Replacements in a minibinder against a dehydratase

The target is a dehydratase from Gammaproteobacteria.

Target sequence: MLDTQRDTPADYSDALYRVYFEVGEWQQIALGAISAFLLERSRDHPAFHFDPASVQRVDHGYALDLPMQLIPEVVRALAERNVAVYQVVRRGRV

Starting binder sequence: NHKVRKALKKTRKTIKILQDIAETVLSQISAALKIERKLKKKAKKKGNKKKAKKVKKIINKLIDIFLELQEILQVLYDLDQELEEELNN

This is the structural model for those sequences.
């Protein structure tokens, strides 16, 4: 049976997506917000085991792999720390 | 005032050293998490639920420490920014 929810917001699976978050602040603040949020969320997640070292600093932001459902939550975590977000680019399922 | 500016610069230097130490410890915690997660996965494959639960507790403690240190690092960044603004006034 084909997974018709692949590459859509309805993908509630543990599949990881490569996502770029373009931010306009100090790297340390944004990196900290992303890392803290995802690490805490990984505590209760059955399959997502966030590795803080896996976050890549690229261009004007960060690239990392995370489940579809956590993408908007990372945006929220950045906003709570007053980090400006200029782009969120989902580059593909890993 | 020259004395005040010198004291501010000294404080900033200390804060930057603390930031570097904190970042190093965070990196080491990440490395430890990788190891403990591999051990948990191995214990689960062998059906050793007791060991898997024990390793899970260690993982959670490492996460707790990471989160606390990250908050401290944030405070250090905020403080350094305040001192920078004070020096540039």
């Amino acid at each position: 049976m084909l997974d018709t929810q692949r590459d859509t917001p309805a993908d509630y699976s543990d599949a990881l997506y490569r996502v770029y978050f373009e931010v306009g602040e100090w790297q340390q603040i944004a990196l900290g917000a992303i890392s803290a949020f995802l690490l805490e969320r990984s505590r209760d997640h059955p399959a997502f085991h966030f590795d803080p070292a896996s976050v890549q600093r690229v261009d004007h932001g960060y690239a990392l792999d995370l489940p579809m459902q956590l993408i908007p939550e990372v945006v929220r975590a950045l906003a709570e720390r007053n980090v400006a977000v200029y782009q969120v680019v989902r580059r593909g399922r890993v | 005032n020259h004395k005040v500016r010198k004291a501010l610069k000294k404080t900033r230097k200390t804060i930057k050293i603390l930031q570097d130490i904190a970042e190093t410890v965070l990196s080491q915690i990440s490395a430890a998490l990788k190891i403990e997660r591999k051990l948990k996965k191995k214990a689960k494959k062998k059906g050793n639920k007791k060991k898997a639960k024990k390793v899970k507790k260690i993982i959670n403690k490492l996460i707790d420490i990471f989160l606390e240190l990250q908050e401290i690092l944030q405070v250090l960044y905020d403080l350094d920014q305040e001192l920078e603004e004070e020096l540039n006034n």

Nothing here has been measured: the structures and all effects on binding are computed predictions.

Q: How does the S30N/F66L/Y77M mutant bind compared with its parent, the starting design?

A: Far more weakly, by prediction. In the parent, S30 rests on target P52, F66 on target S35, L39 and P52, and Y77 on target Q28. The mutant cannot be placed reliably. Losing aromatic packing may contribute, but no single replacement can be blamed.

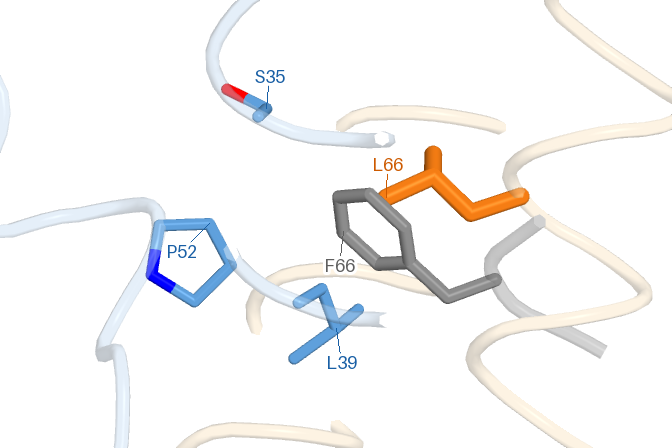
F66L overlaid on the parent's pose, with the old side chain gray, the new one orange, and target S35, L39 and P52 blue. Each close-up shows one of several predicted models, with close polar atoms joined by dashes; the description keeps to bonds found in a majority of the models.

Q: Is S30K/Y77H a favourable change?

A: No, it is predicted to be unfavourable. K30 still meets target P52, while H77 trades target Q28 for I29. Binder L33 loses target L39, and binder R37 loses target S42 and H49, suggesting a looser fit along the first helix.

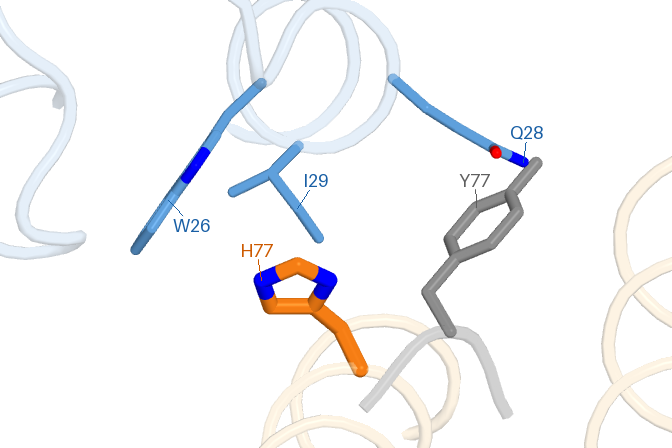
Y77H with target W26, Q28 and I29.

Q: Is R37W/D64Y at least as good as the parent?

A: No, its predicted binding falls far short. The parent's R37 hydrogen-bonds to target S42 and the F50 backbone, and its D64 forms a salt bridge with target R43. Bulky neutral rings replace both charges, and no dependable pose emerges.

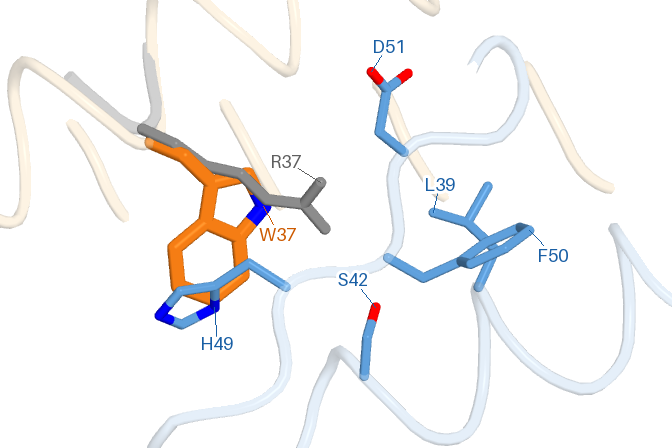
R37W overlaid on the parent's pose, near target S42, H49 and F50.

Q: How does I63L/D64I/Q81R compare with the parent?

A: It is expected to bind much more weakly. In the parent, I63 lies against target L39 and R43, while Q81 only grazes target W26. The mutant's placement is uncertain, but isoleucine at 64 cannot keep the salt bridge to target R43, one plausible cost.

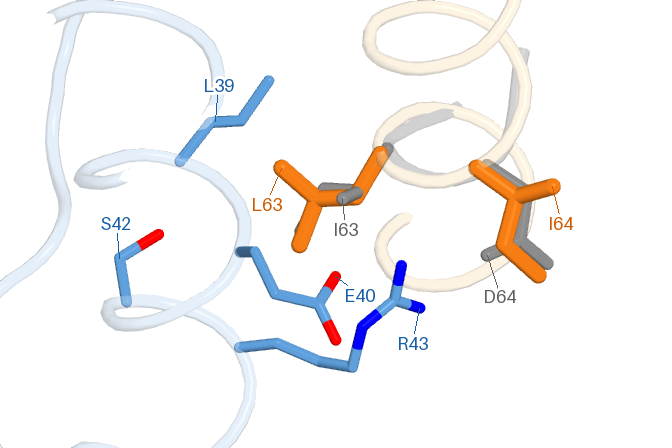
I63L/D64I overlaid on the parent's pose, near target L39 and R43.

Q: Does S30F favour binding?

A: No, the prediction is strongly unfavourable. The small serine fits against target P52, and phenylalanine alone is enough to leave the binder without a convincing pose. There is probably too little room for a ring beside this target loop.

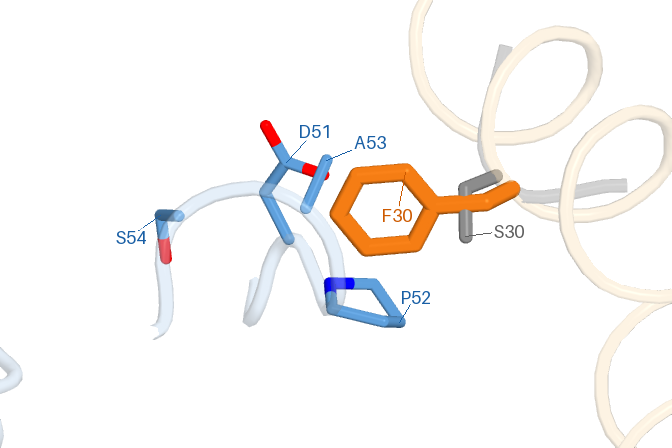
S30F overlaid on the parent's pose, near target D51, P52 and A53.

Q: Does E36Y/Q70N meet the parent's standard?

A: Yes, it is predicted to surpass it and becomes the parent. The shorter N70 stays against target G32 and adds a hydrogen bond to its backbone. Binder Q19 and Y77 also gain contact with target Q27. Position 36 has no lasting contact before or after, though either replacement could be responsible.

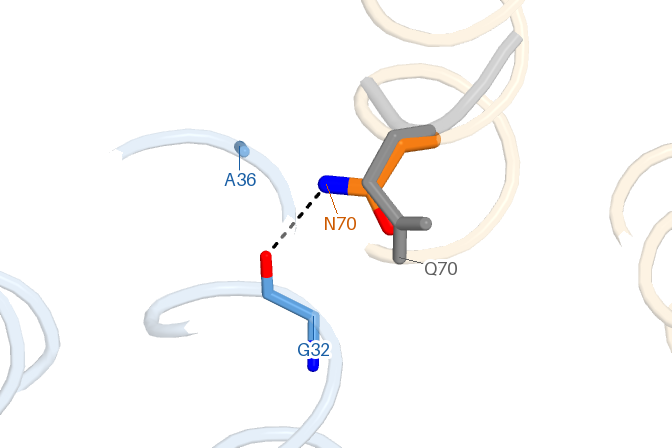
Q70N with target G32 and A36.

Q: How does F66Y/N70D/Q81P bind relative to this parent?

A: More weakly, as modelled. Y66 preserves the packing on target S35, L39 and P52. D70 exchanges the hydrogen bond to target G32 for a salt bridge with target R81. Binder position 81 loses target W26, and proline there may disturb the helix.

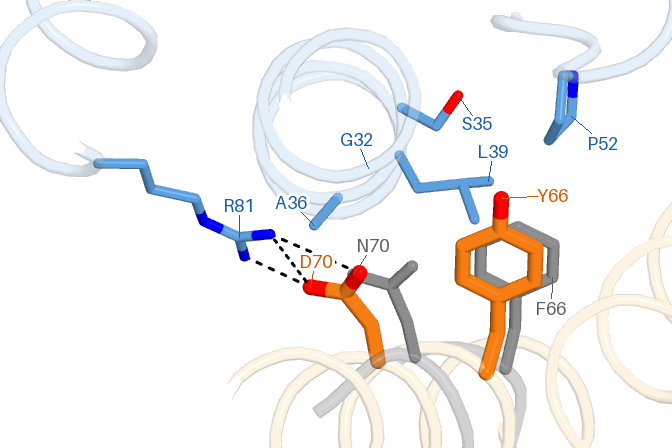
F66Y/N70D with target G32, S35, L39, P52 and R81.

Q: Is Q19N favourable for binding?

A: Yes, it is predicted to be, and it is carried forward. Glutamine hydrogen-bonds to target Q27; the shorter asparagine bonds to that residue's backbone and leans on target Q28. Binder R12 and I15 now reach target W26, while binder L33 and R37 lose contacts. A closer fit to the target's W26 loop may outweigh those losses.

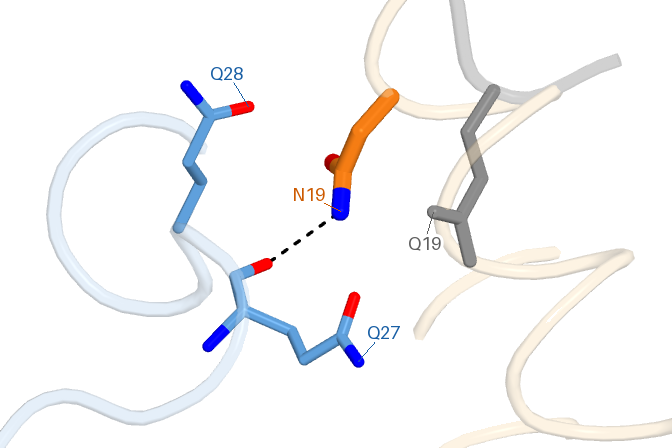
Q19N with target Q27 and Q28.

Q: Does D64K/N70D/Q74E clear the bar set by the parent?

A: No, it falls far below it in the prediction. Lysine would put a positive charge where D64 pairs with target R43. Acids also replace N70, which touches target G32, and Q74, which hydrogen-bonds to target R81. Without a reliable pose, charge repulsion is only a possible explanation.

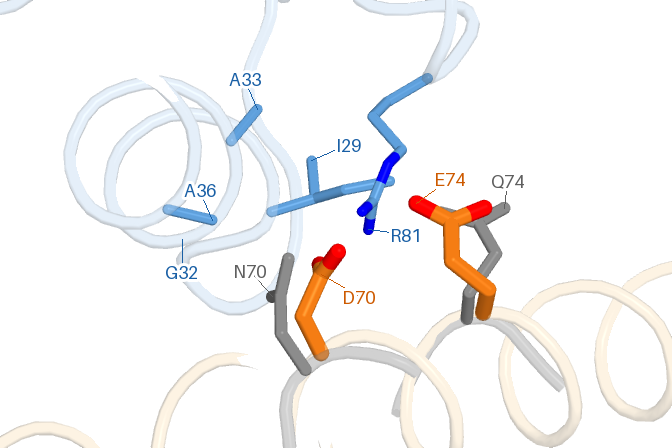
N70D/Q74E overlaid on the parent's pose, near target G32 and R81.

Q: How does A43P compare with the parent?

A: It is predicted to bind about equally, and the parent stays. Neither alanine nor proline in this binder loop makes sustained contact with the target. Binder Q74 gains packing against target R81, to no evident benefit.

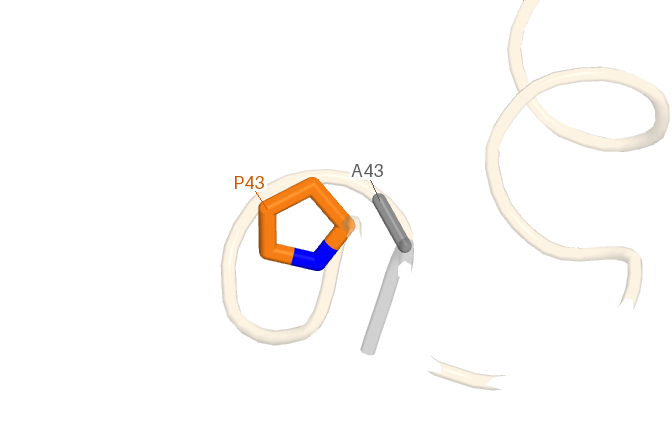
A43P, with no target residue close enough to draw.

Q: Is I63V/D64E a favourable change?

A: No, it is computed to be highly unfavourable. The smaller V63 keeps target L39 but loses target R43, although the longer E64 retains the salt bridge. The binder shifts, losing its N60 backbone hydrogen bond to target R43 and the R12 and I15 contacts with target W26. Side-chain length seems to matter here as well as chemistry.

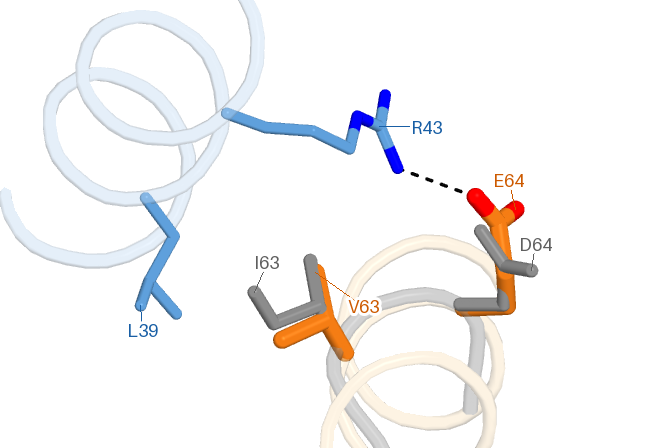
I63V/D64E with target L39 and R43.

Q: Is E86I at least as good as the parent?

A: Yes, its predicted binding roughly matches, though it is not adopted. Neither side chain at 86 steadily engages the target. Elsewhere, binder E23 gains target Q28 while some contacts with target W26 and Q27 disappear, with little apparent net effect.

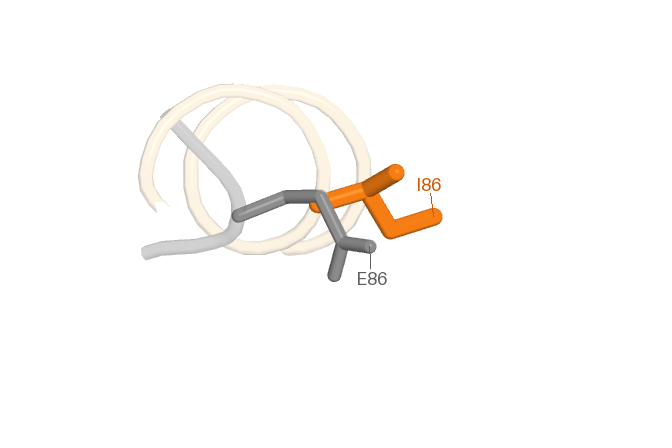
E86I, with no target residue near enough to show.

Q: How does S30T bind compared with the parent?

A: It is predicted to bind more weakly. In this parent, S30 hydrogen-bonds to target D51, whereas threonine merely brushes target D51, P52 and A53. The hydroxyl survives, but the added methyl may crowd it out of position.

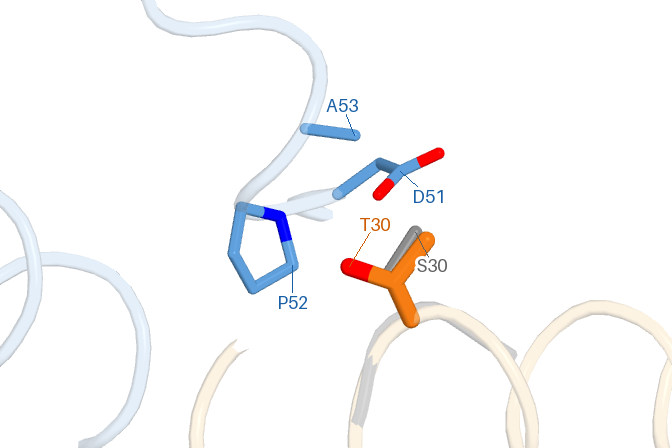
S30T with target D51, P52 and A53.

Q: Does K16V/L67P/E71D favour binding?

A: No, it is expected to be very unfavourable. L67 packs against target A36 and E40; proline largely abandons that packing and may kink the second helix. D71 keeps the salt bridge to target R81, and V16 gives up only a glancing contact with target Q27.

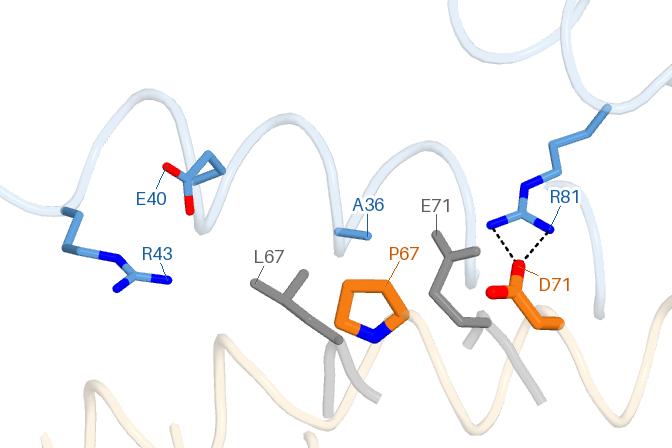
L67P/E71D with target A36, E40 and R81.

Q: Does L26F/L67R reach the parent's level?

A: No, its modelled binding falls far short. F26 adds target L39 to leucine's contacts with target S35 and P52, and R67 swaps packing for a salt bridge with target E40. These local contacts do not explain the drop, but binder N19 and S30 lose hydrogen bonds, hinting at a poorer overall fit.

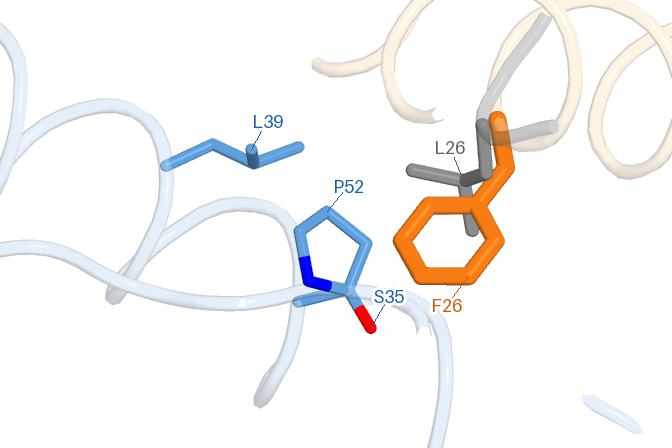
L26F with target S35, L39 and P52.

Q: How does E23Y/L33Y/K34M compare with the parent?

A: Its predicted binding is far weaker. E23 hydrogen-bonds to target Q28, while Y23 spreads over target Q28, L31 and G32. Position 33 remains marginal and 34 has no lasting contact. Binder N70, Q74 and Y77 all lose interactions, so Y23 may gain ground at the second helix's expense.

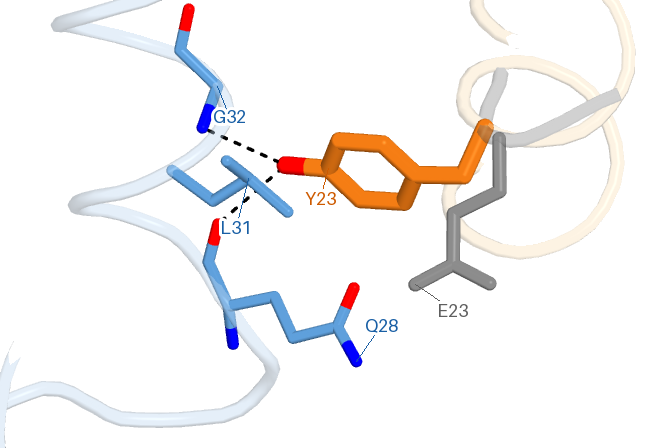
E23Y with target Q28, L31 and G32.

Q: Is I29A a favourable change?

A: It is predicted to be about neutral, and is not kept. Alanine retains target L39 but loses target P52. The binder shifts, its R12 and I15 leaving target W26 as its L33 and Y36 meet target R43, which may compensate.

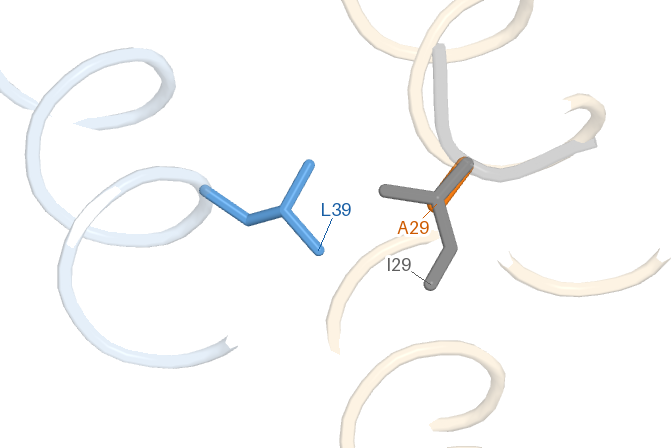
I29A beside target L39, with the parent overlaid on the mutant's pose.

Q: Does L33G/A43P/N70Q clear the parent's bar?

A: Yes, it is predicted to exceed it, and is kept. Glycine removes a side chain that only skims target F50, D51 and P52. P43 has no lasting contact, and the restored Q70 rests on target G32, as asparagine does. Binder N19 and Y77 lose hydrogen bonds to the target Q27 backbone, so the contacts leave the gain unexplained.

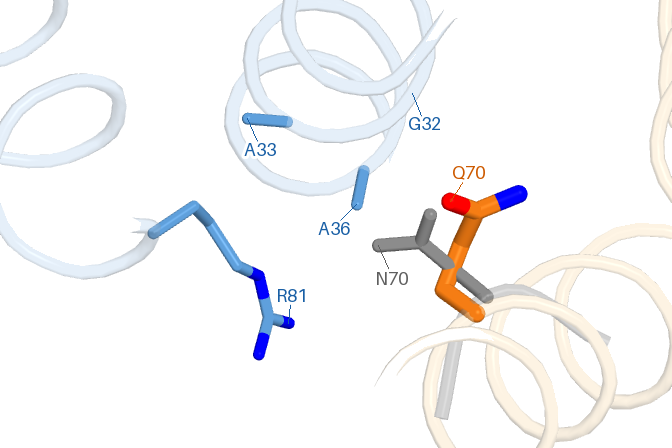
N70Q with target G32, A33, A36 and R81.

This mutant is the best design overall. It differs from the start by Q19N/L33G/E36Y/A43P and is predicted to bind far better.

Final binder sequence: NHKVRKALKKTRKTIKILNDIAETVLSQISAAGKIYRKLKKKPKKKGNKKKAKKVKKIINKLIDIFLELQEILQVLYDLDQELEEELNN

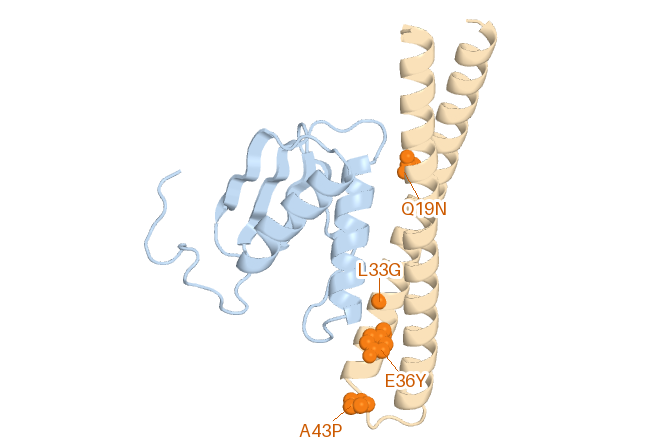
The final complex, with the target pale blue, the binder pale orange and side chains that differ from the start as orange spheres.

Q: What does this target want from a binder?

A: On the first helix, the predictions favour asparagine at 19 beside target Q28, the only improvement traced to a single replacement, and a small serine at 30 to hydrogen-bond with target D51. Binder E23 hydrogen-bonds to target Q28. Hydrophobic binder I15 covers target W26 and Q27, and binder L26 and I29 share target P52, although alanine is tolerated at 29.

On the second helix, they favour hydrophobic I63, F66 and L67 against the target helix running through S35 to R43, and acidic D64 and E71 opposite target R43 and R81. Binder N60 also holds target R43, an amide at 70 sits on target G32, and aromatic Y77 meets target W26 and I29.

The predictions argue against enlarging position 30. Mutants that alter D64, put proline in the second helix or add rings at 23 or 26 also fare worse, though always with accompanying replacements that may share the blame.